The target is a methyl-accepting chemotaxis protein from Lysinibacillus.

Target sequence: MVMSLKNYMSRTIENVSNVAIESSDQSNDMAKSISETLQAIQHVAESSVETANIAEKISKQLNKFKL

Starting minibinder sequence: SRGVLESDLATLKALDVQADVEMDAAKALKARAKAAKAAAPGGDAPQLKRIIKTIDNLKDDVRGPKRTIQRLIRKLRLLLS

Co-folded model of the target and the binder:
Amino acid sequence: MVMSLKNYMSRTIENVSNVAIESSDQSNDMAKSISETLQAIQHVAESSVETANIAEKISKQLNKFKL
Amino acid sequence: SRGVLESDLATLKALDVQADVEMDAAKALKARAKAAKAAAPGGDAPQLKRIIKTIDNLKDDVRGPKRTIQRLIRKLRLLLS
């Protein structure tokens, strides 16, 4: 089974969501710093999913070639 | 057509660079989280440890697409040779 791009995104987003919930119980300064870090993590994860989507489309286009 | 294959190769080369940017960003985030954990009062350490684990998972998520991209680049170079 090919590991789907949706599975990579879903797992990372779930982890970010769980950490964000715990962050709401902390002081404003630490919560803001953690929120910014989680947002940056999410941006990298979204970029990786898009990268993987484009690569998959090209892979399908190339399946008609023997190599 | 050959033009399409050359465009695909250029796209894949750009994606390979983007995957490196993503990995570097993840490494920088991990360094930042580790520094914060080392400086934090003990109450914040478990949350920062979970953030570090999340970043490690993200690095794995970047590595998969990068391997695929590199394989496709090799295939396209053969098709265009």

All structures and binding changes here are computed predictions rather than measurements.

Q: Are the binder changes E22Q and D61N together positive, negative or neutral for affinity?

A: Negative, the model predicts. In the starting design, binder Glu22 on helix 1 hydrogen-bonds to target Ser47, Ser48 and Thr51, while the backbone of Asp61 on helix 2 bonds to target Ser48. Both acids become neutral amides, but the variant cannot be placed reliably, and neither change can be blamed alone.

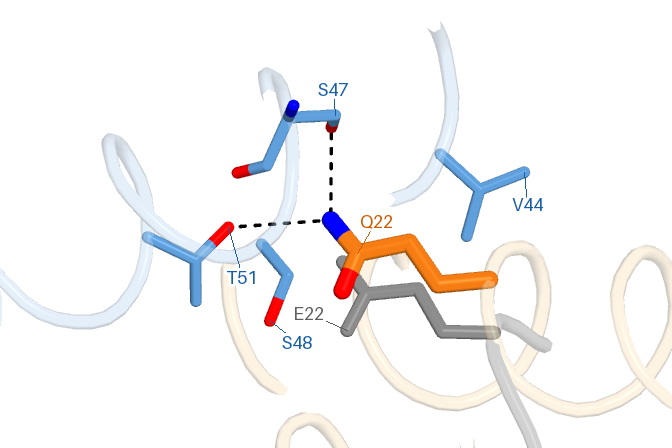
E22Q beside target Val44, Ser47, Ser48 and Thr51, with the old side chain gray, the new one orange and target residues blue. Only one of the repeated predictions is pictured each time, with dashes for its possible hydrogen bonds; the text goes by what most predictions agree on, which may be fewer bonds.

Q: What does V62I do to the binder's affinity?

A: Predicted affinity increases, making this the best design so far. Binder Val62 on helix 2 only grazes target Ser48, and the larger isoleucine also brushes Val44. The extra carbon may fill a small gap, though such light contacts explain little. V62I is carried forward.

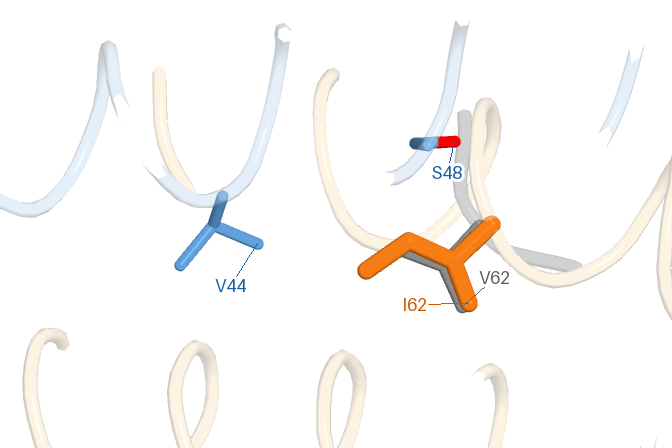
V62I beside target Val44 and Ser48.

Q: Do D8V and I55F make a stronger binder, a weaker one, or no difference?

A: A much weaker binder is predicted. Binder Asp8 on helix 1 rests against target Ile58, and binder Ile55 on helix 2 against target Ile41. The new contacts are uncertain. A phenyl ring may crowd Ile41, but losing the aspartate could matter too.

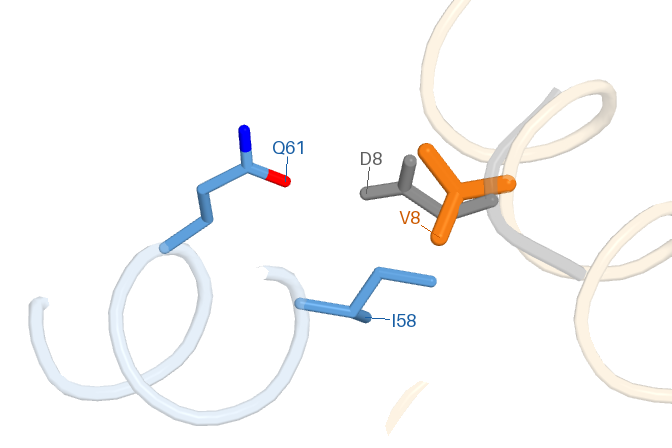
D8V, overlaid on the earlier pose, with target Ile58 and Gln61.

Q: How does E22S with P46R rate for affinity?

A: Strongly negative in the prediction, with no dependable binding arrangement. Serine is probably too short to reproduce binder Glu22's bonds to target Ser47 and Thr51. Binder Pro46 has no lasting target contact, although replacing it could affect the start of helix 2.

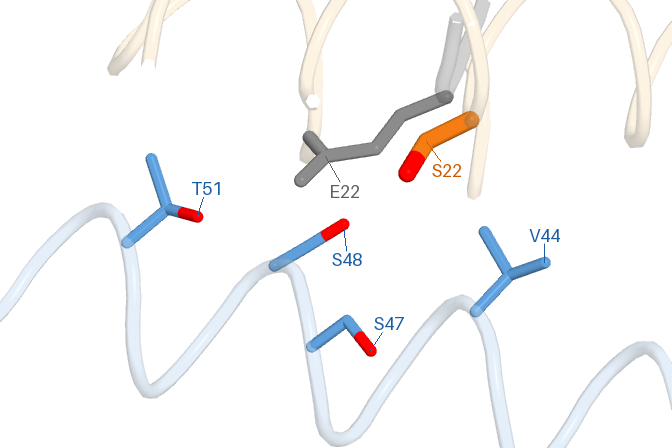
E22S beside target Val44, Ser47, Ser48 and Thr51.

Q: How does affinity respond to I55R and L58A?

A: Computed affinity falls sharply. On binder helix 2, Ile55 covers target Ile41, and Leu58 covers target Val44 and Ala45. The variant's position is unresolved, but adding a charge and shortening a neighbour plausibly both work against this hydrophobic patch.

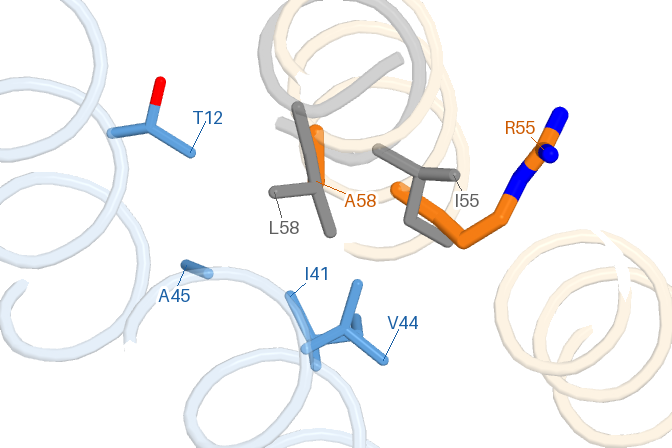
I55R and L58A with target Thr12, Ile41, Val44 and Ala45.

Q: Where does L72Y belong: stronger, weaker or unchanged?

A: Predicted binding is about unchanged, so leucine stays. Binder Leu72 on helix 2 touches target Ser59, whereas Tyr72 meets Thr37 and Ala40, far along the target helix. The binder sits differently, so the tie says little about whether tyrosine fits the original site.

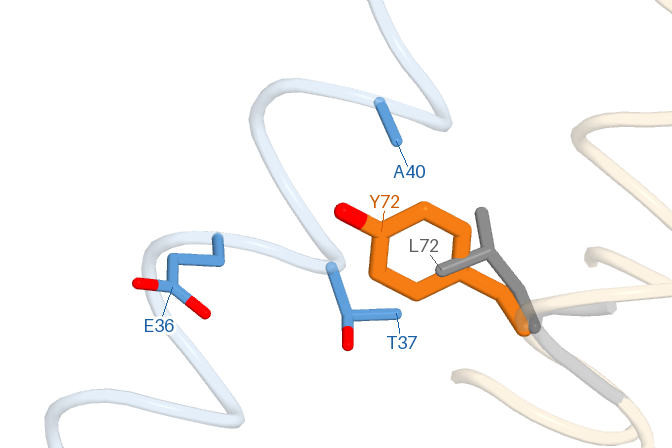
L72Y with target Glu36, Thr37 and Ala40, the old binder overlaid on the new pose.

Q: Is G64N with K75M a gain, a loss or neutral for affinity?

A: A large predicted loss, with no trustworthy placement on the target. Both sit on binder helix 2, where Gly64 makes no consistent contact and Lys75 lies against target Leu62 and Leu67. Methionine keeps a long chain but drops the charged tip. That may matter, though the glycine replacement could also be responsible.

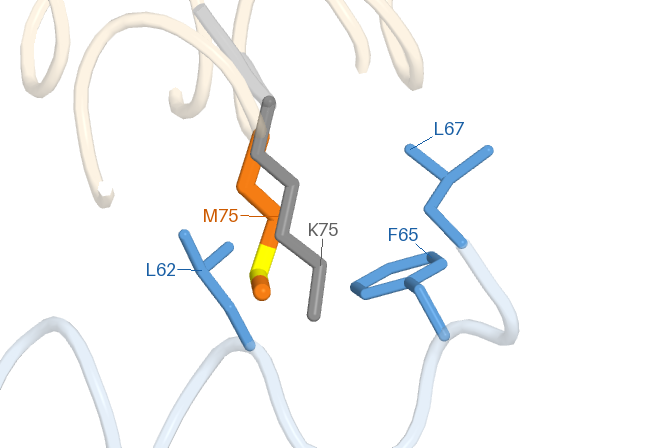
K75M, overlaid on the earlier pose, with target Leu62, Phe65 and Leu67.

Q: What effect does L58I have on affinity?

A: Modelled affinity decreases. Binder Leu58 contacts target Val44 and Ala45, and isoleucine keeps Ala45 but trades Val44 for Thr12. Binder Glu22 also loses Val44, while binder Ile69 gains target Ala55. Branching closer to the backbone seems to spoil the fit around Val44, even at the same size.

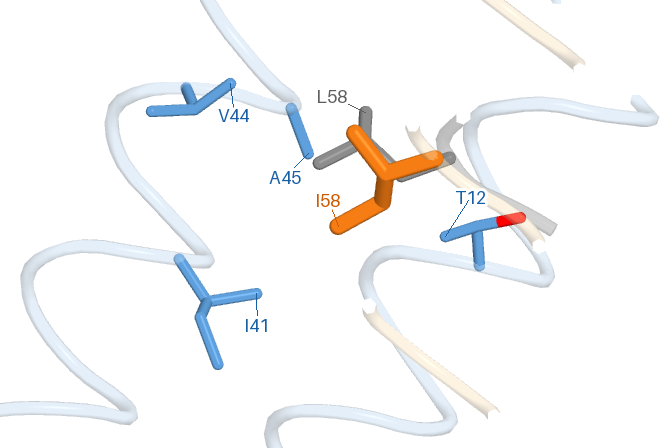
L58I with target Thr12, Ile41, Val44 and Ala45.

Q: Does E22H leave the binder stronger, weaker or the same?

A: Weaker, by prediction. Histidine keeps the packing against target Val44, Ser47 and Ser48 and hydrogen-bonds to both serines. However, glutamate's bond to target Thr51 disappears, as does binder Gln18's bond to Ser47. This suggests that the particular partners matter, beyond simply being polar.

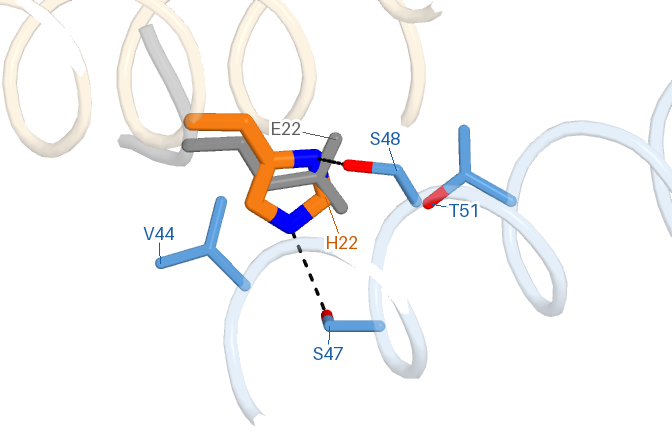
E22H beside target Val44, Ser47, Ser48 and Thr51.

Q: Is I51W positive, negative or neutral for affinity?

A: Strongly negative, the model predicts. Binder Ile51 on helix 2 nestles among target Val19, Ile34 and Leu38. Tryptophan is also hydrophobic but is probably too bulky for that space, although there is no reliable structure to confirm it.

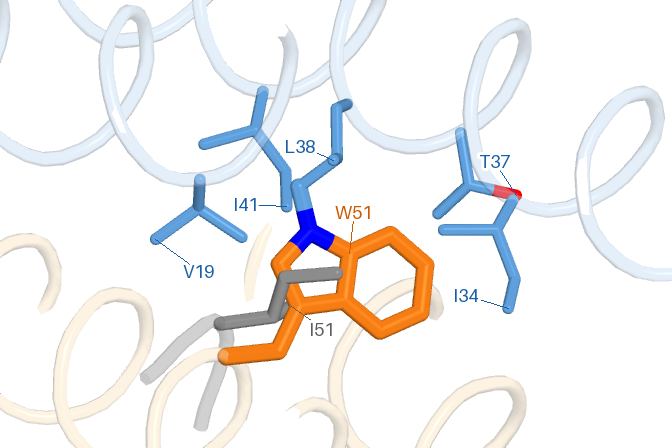
I51W with target Val19, Ile34, Thr37, Leu38 and Ile41.

Q: What happens to affinity with Q47Y?

A: It is expected to decrease. Binder Gln47, early in helix 2, touches the target's Val19, Glu22 and Ile34 and hydrogen-bonds to its Gln26. Tyrosine retains only Ile34, suggesting that a flexible amide suits this partly polar spot better than a rigid ring.

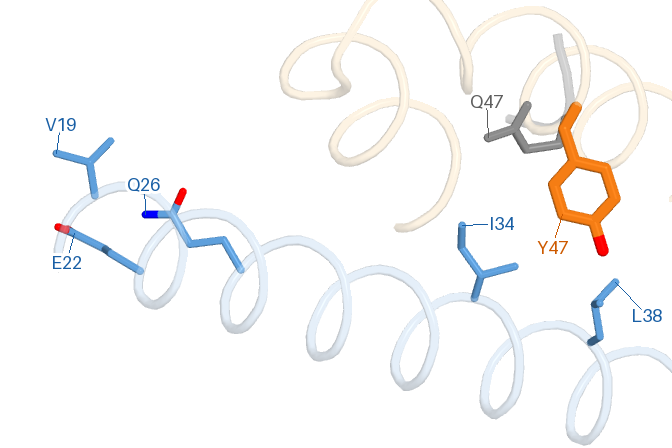
Q47Y with target Val19, Glu22, Gln26, Ile34 and Leu38.

Q: Does E22M strengthen binding, weaken it or leave it alone?

A: It greatly weakens predicted binding, and the model settles on no clear arrangement. Methionine has roughly the reach of binder Glu22 but cannot replace its hydrogen bonds to target Ser47 and Thr51. As a lone change, it points to the importance of the polar tip.

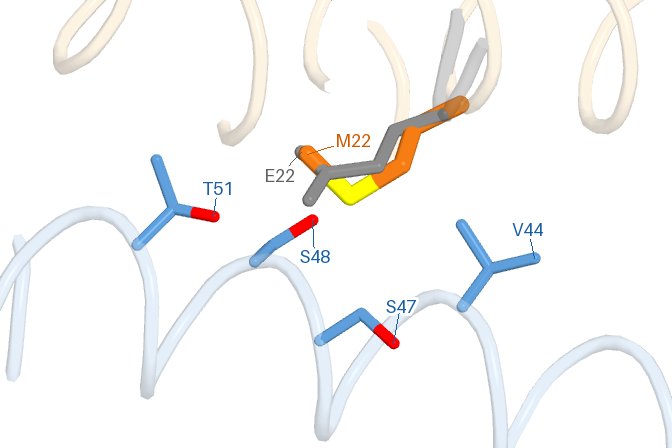
E22M beside target Val44, Ser47, Ser48 and Thr51.

Q: How do E22D and L29F together rate for affinity?

A: Negative, as computed. The shorter binder Asp22 still touches target Val44 and bonds to Ser47, but loses Thr51 and the packing against both serines. Binder Gln18 also loses its bond to Ser47. Farther along helix 1, Phe29 keeps leucine's contacts with target Ala40 and Ile41 and adds Val44. The thinner polar network is a plausible cause, but neither change is tested alone.

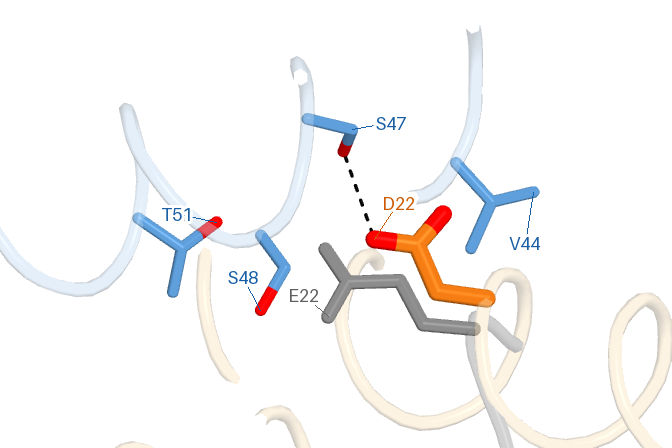
E22D beside target Val44, Ser47, Ser48 and Thr51.

Q: How does A36L affect affinity?

A: Predicted affinity rises greatly, and A36L joins V62I in the best design so far. Binder Ala36, late in helix 1, has no stable contact, while leucine reaches target Met30 and Ser33. Burying this additional surface apparently outweighs the lost contact between binder Ile51 and target Ile34.

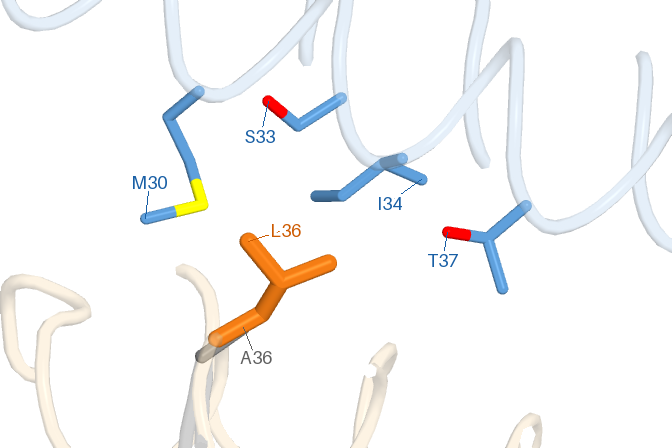
A36L with target Met30, Ser33, Ile34 and Thr37, the old binder overlaid on the new pose.

Q: With K75R, is the binder stronger, weaker or unchanged?

A: Essentially unchanged in the model, so lysine stays. In the best design so far, binder Lys75 bonds to the backbone of target Leu62 and Phe65 and leans on Phe65 and Leu67. Arginine lies against Leu62 and Leu67 without those bonds, suggesting that they are dispensable for a long, positively charged residue here.

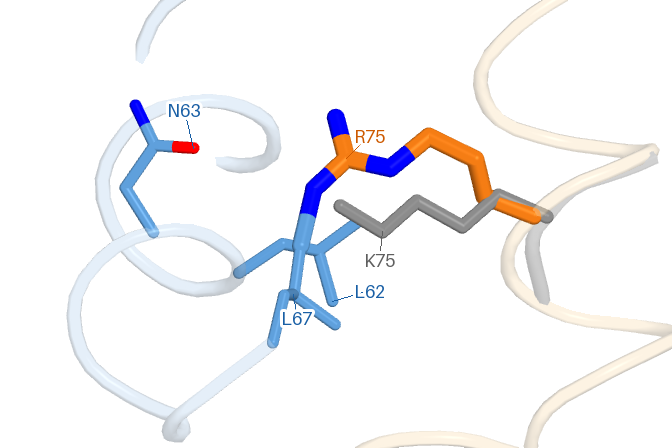
K75R with target Leu62, Asn63 and Leu67, the old binder overlaid on the new pose.

Q: Are P65N and L76A together positive, negative or neutral for affinity?

A: Positive, the model predicts, and both helix 2 changes are kept. Binder Asn65 preserves proline's contact with target Ala52 and adds hydrogen bonds to the side chain and backbone of Ser48. Binder Ala76 still touches target Leu62, as leucine does.

Elsewhere, binder Leu5 gains target Phe65, binder Leu72 gains target Ala55, and binder Asp8 bonds to target Gln61, while binder Asp61 loses its backbone bond to Ser48. The new bonds and the removal of a proline from a helix may both help, but the credit belongs to the pair of changes.

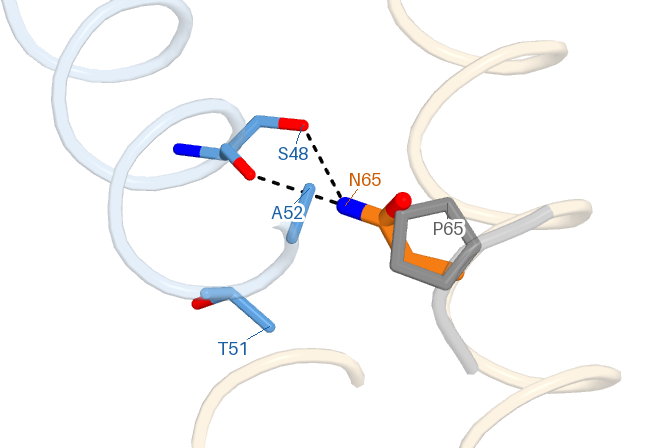
P65N beside target Ser48, Thr51 and Ala52.

The best design overall carries A36L, V62I, P65N and L76A. It is predicted to bind far better than the start, with a confidently modelled interface.

Final sequence: SRGVLESDLATLKALDVQADVEMDAAKALKARAKALKAAAPGGDAPQLKRIIKTIDNLKDDIRGNKRTIQRLIRKARLLLS

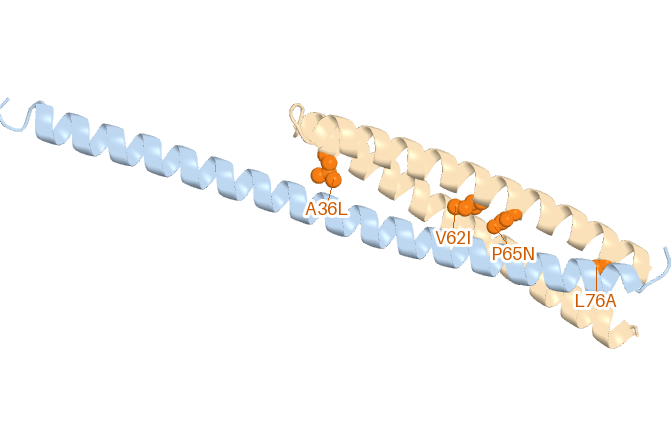
The final complex, with the target pale blue, the binder pale orange and side chains that differ from the start as orange spheres.

Against this target, the predictions favor a long strip of aliphatic side chains with a polar centre. On one side, binder Leu36 covers target Met30 and Ser33, while binder Leu29, Leu48, Ile51, Ile55 and Leu58 follow the target from Ile34 to Ala45. Isoleucine is preferred to valine at nearby binder position 62. On the other side, binder Leu5, Leu12, Leu15, Leu72 and Leu79 cover the target from Thr51 to Leu67.

At the centre, target Ser47, Ser48 and Thr51 are best matched by the hydrogen bonds of binder Gln18, Glu22 and Asn65, the last tested only alongside Ala76. Toward the edges, the predictions favor glutamine at binder position 47 and accept lysine or arginine at 75.

They argue against replacing binder Glu22, putting large rings at 47 or 51, or swapping Leu58 for isoleucine. An aromatic or charged residue at 55 also looks risky, though that evidence comes only from paired changes.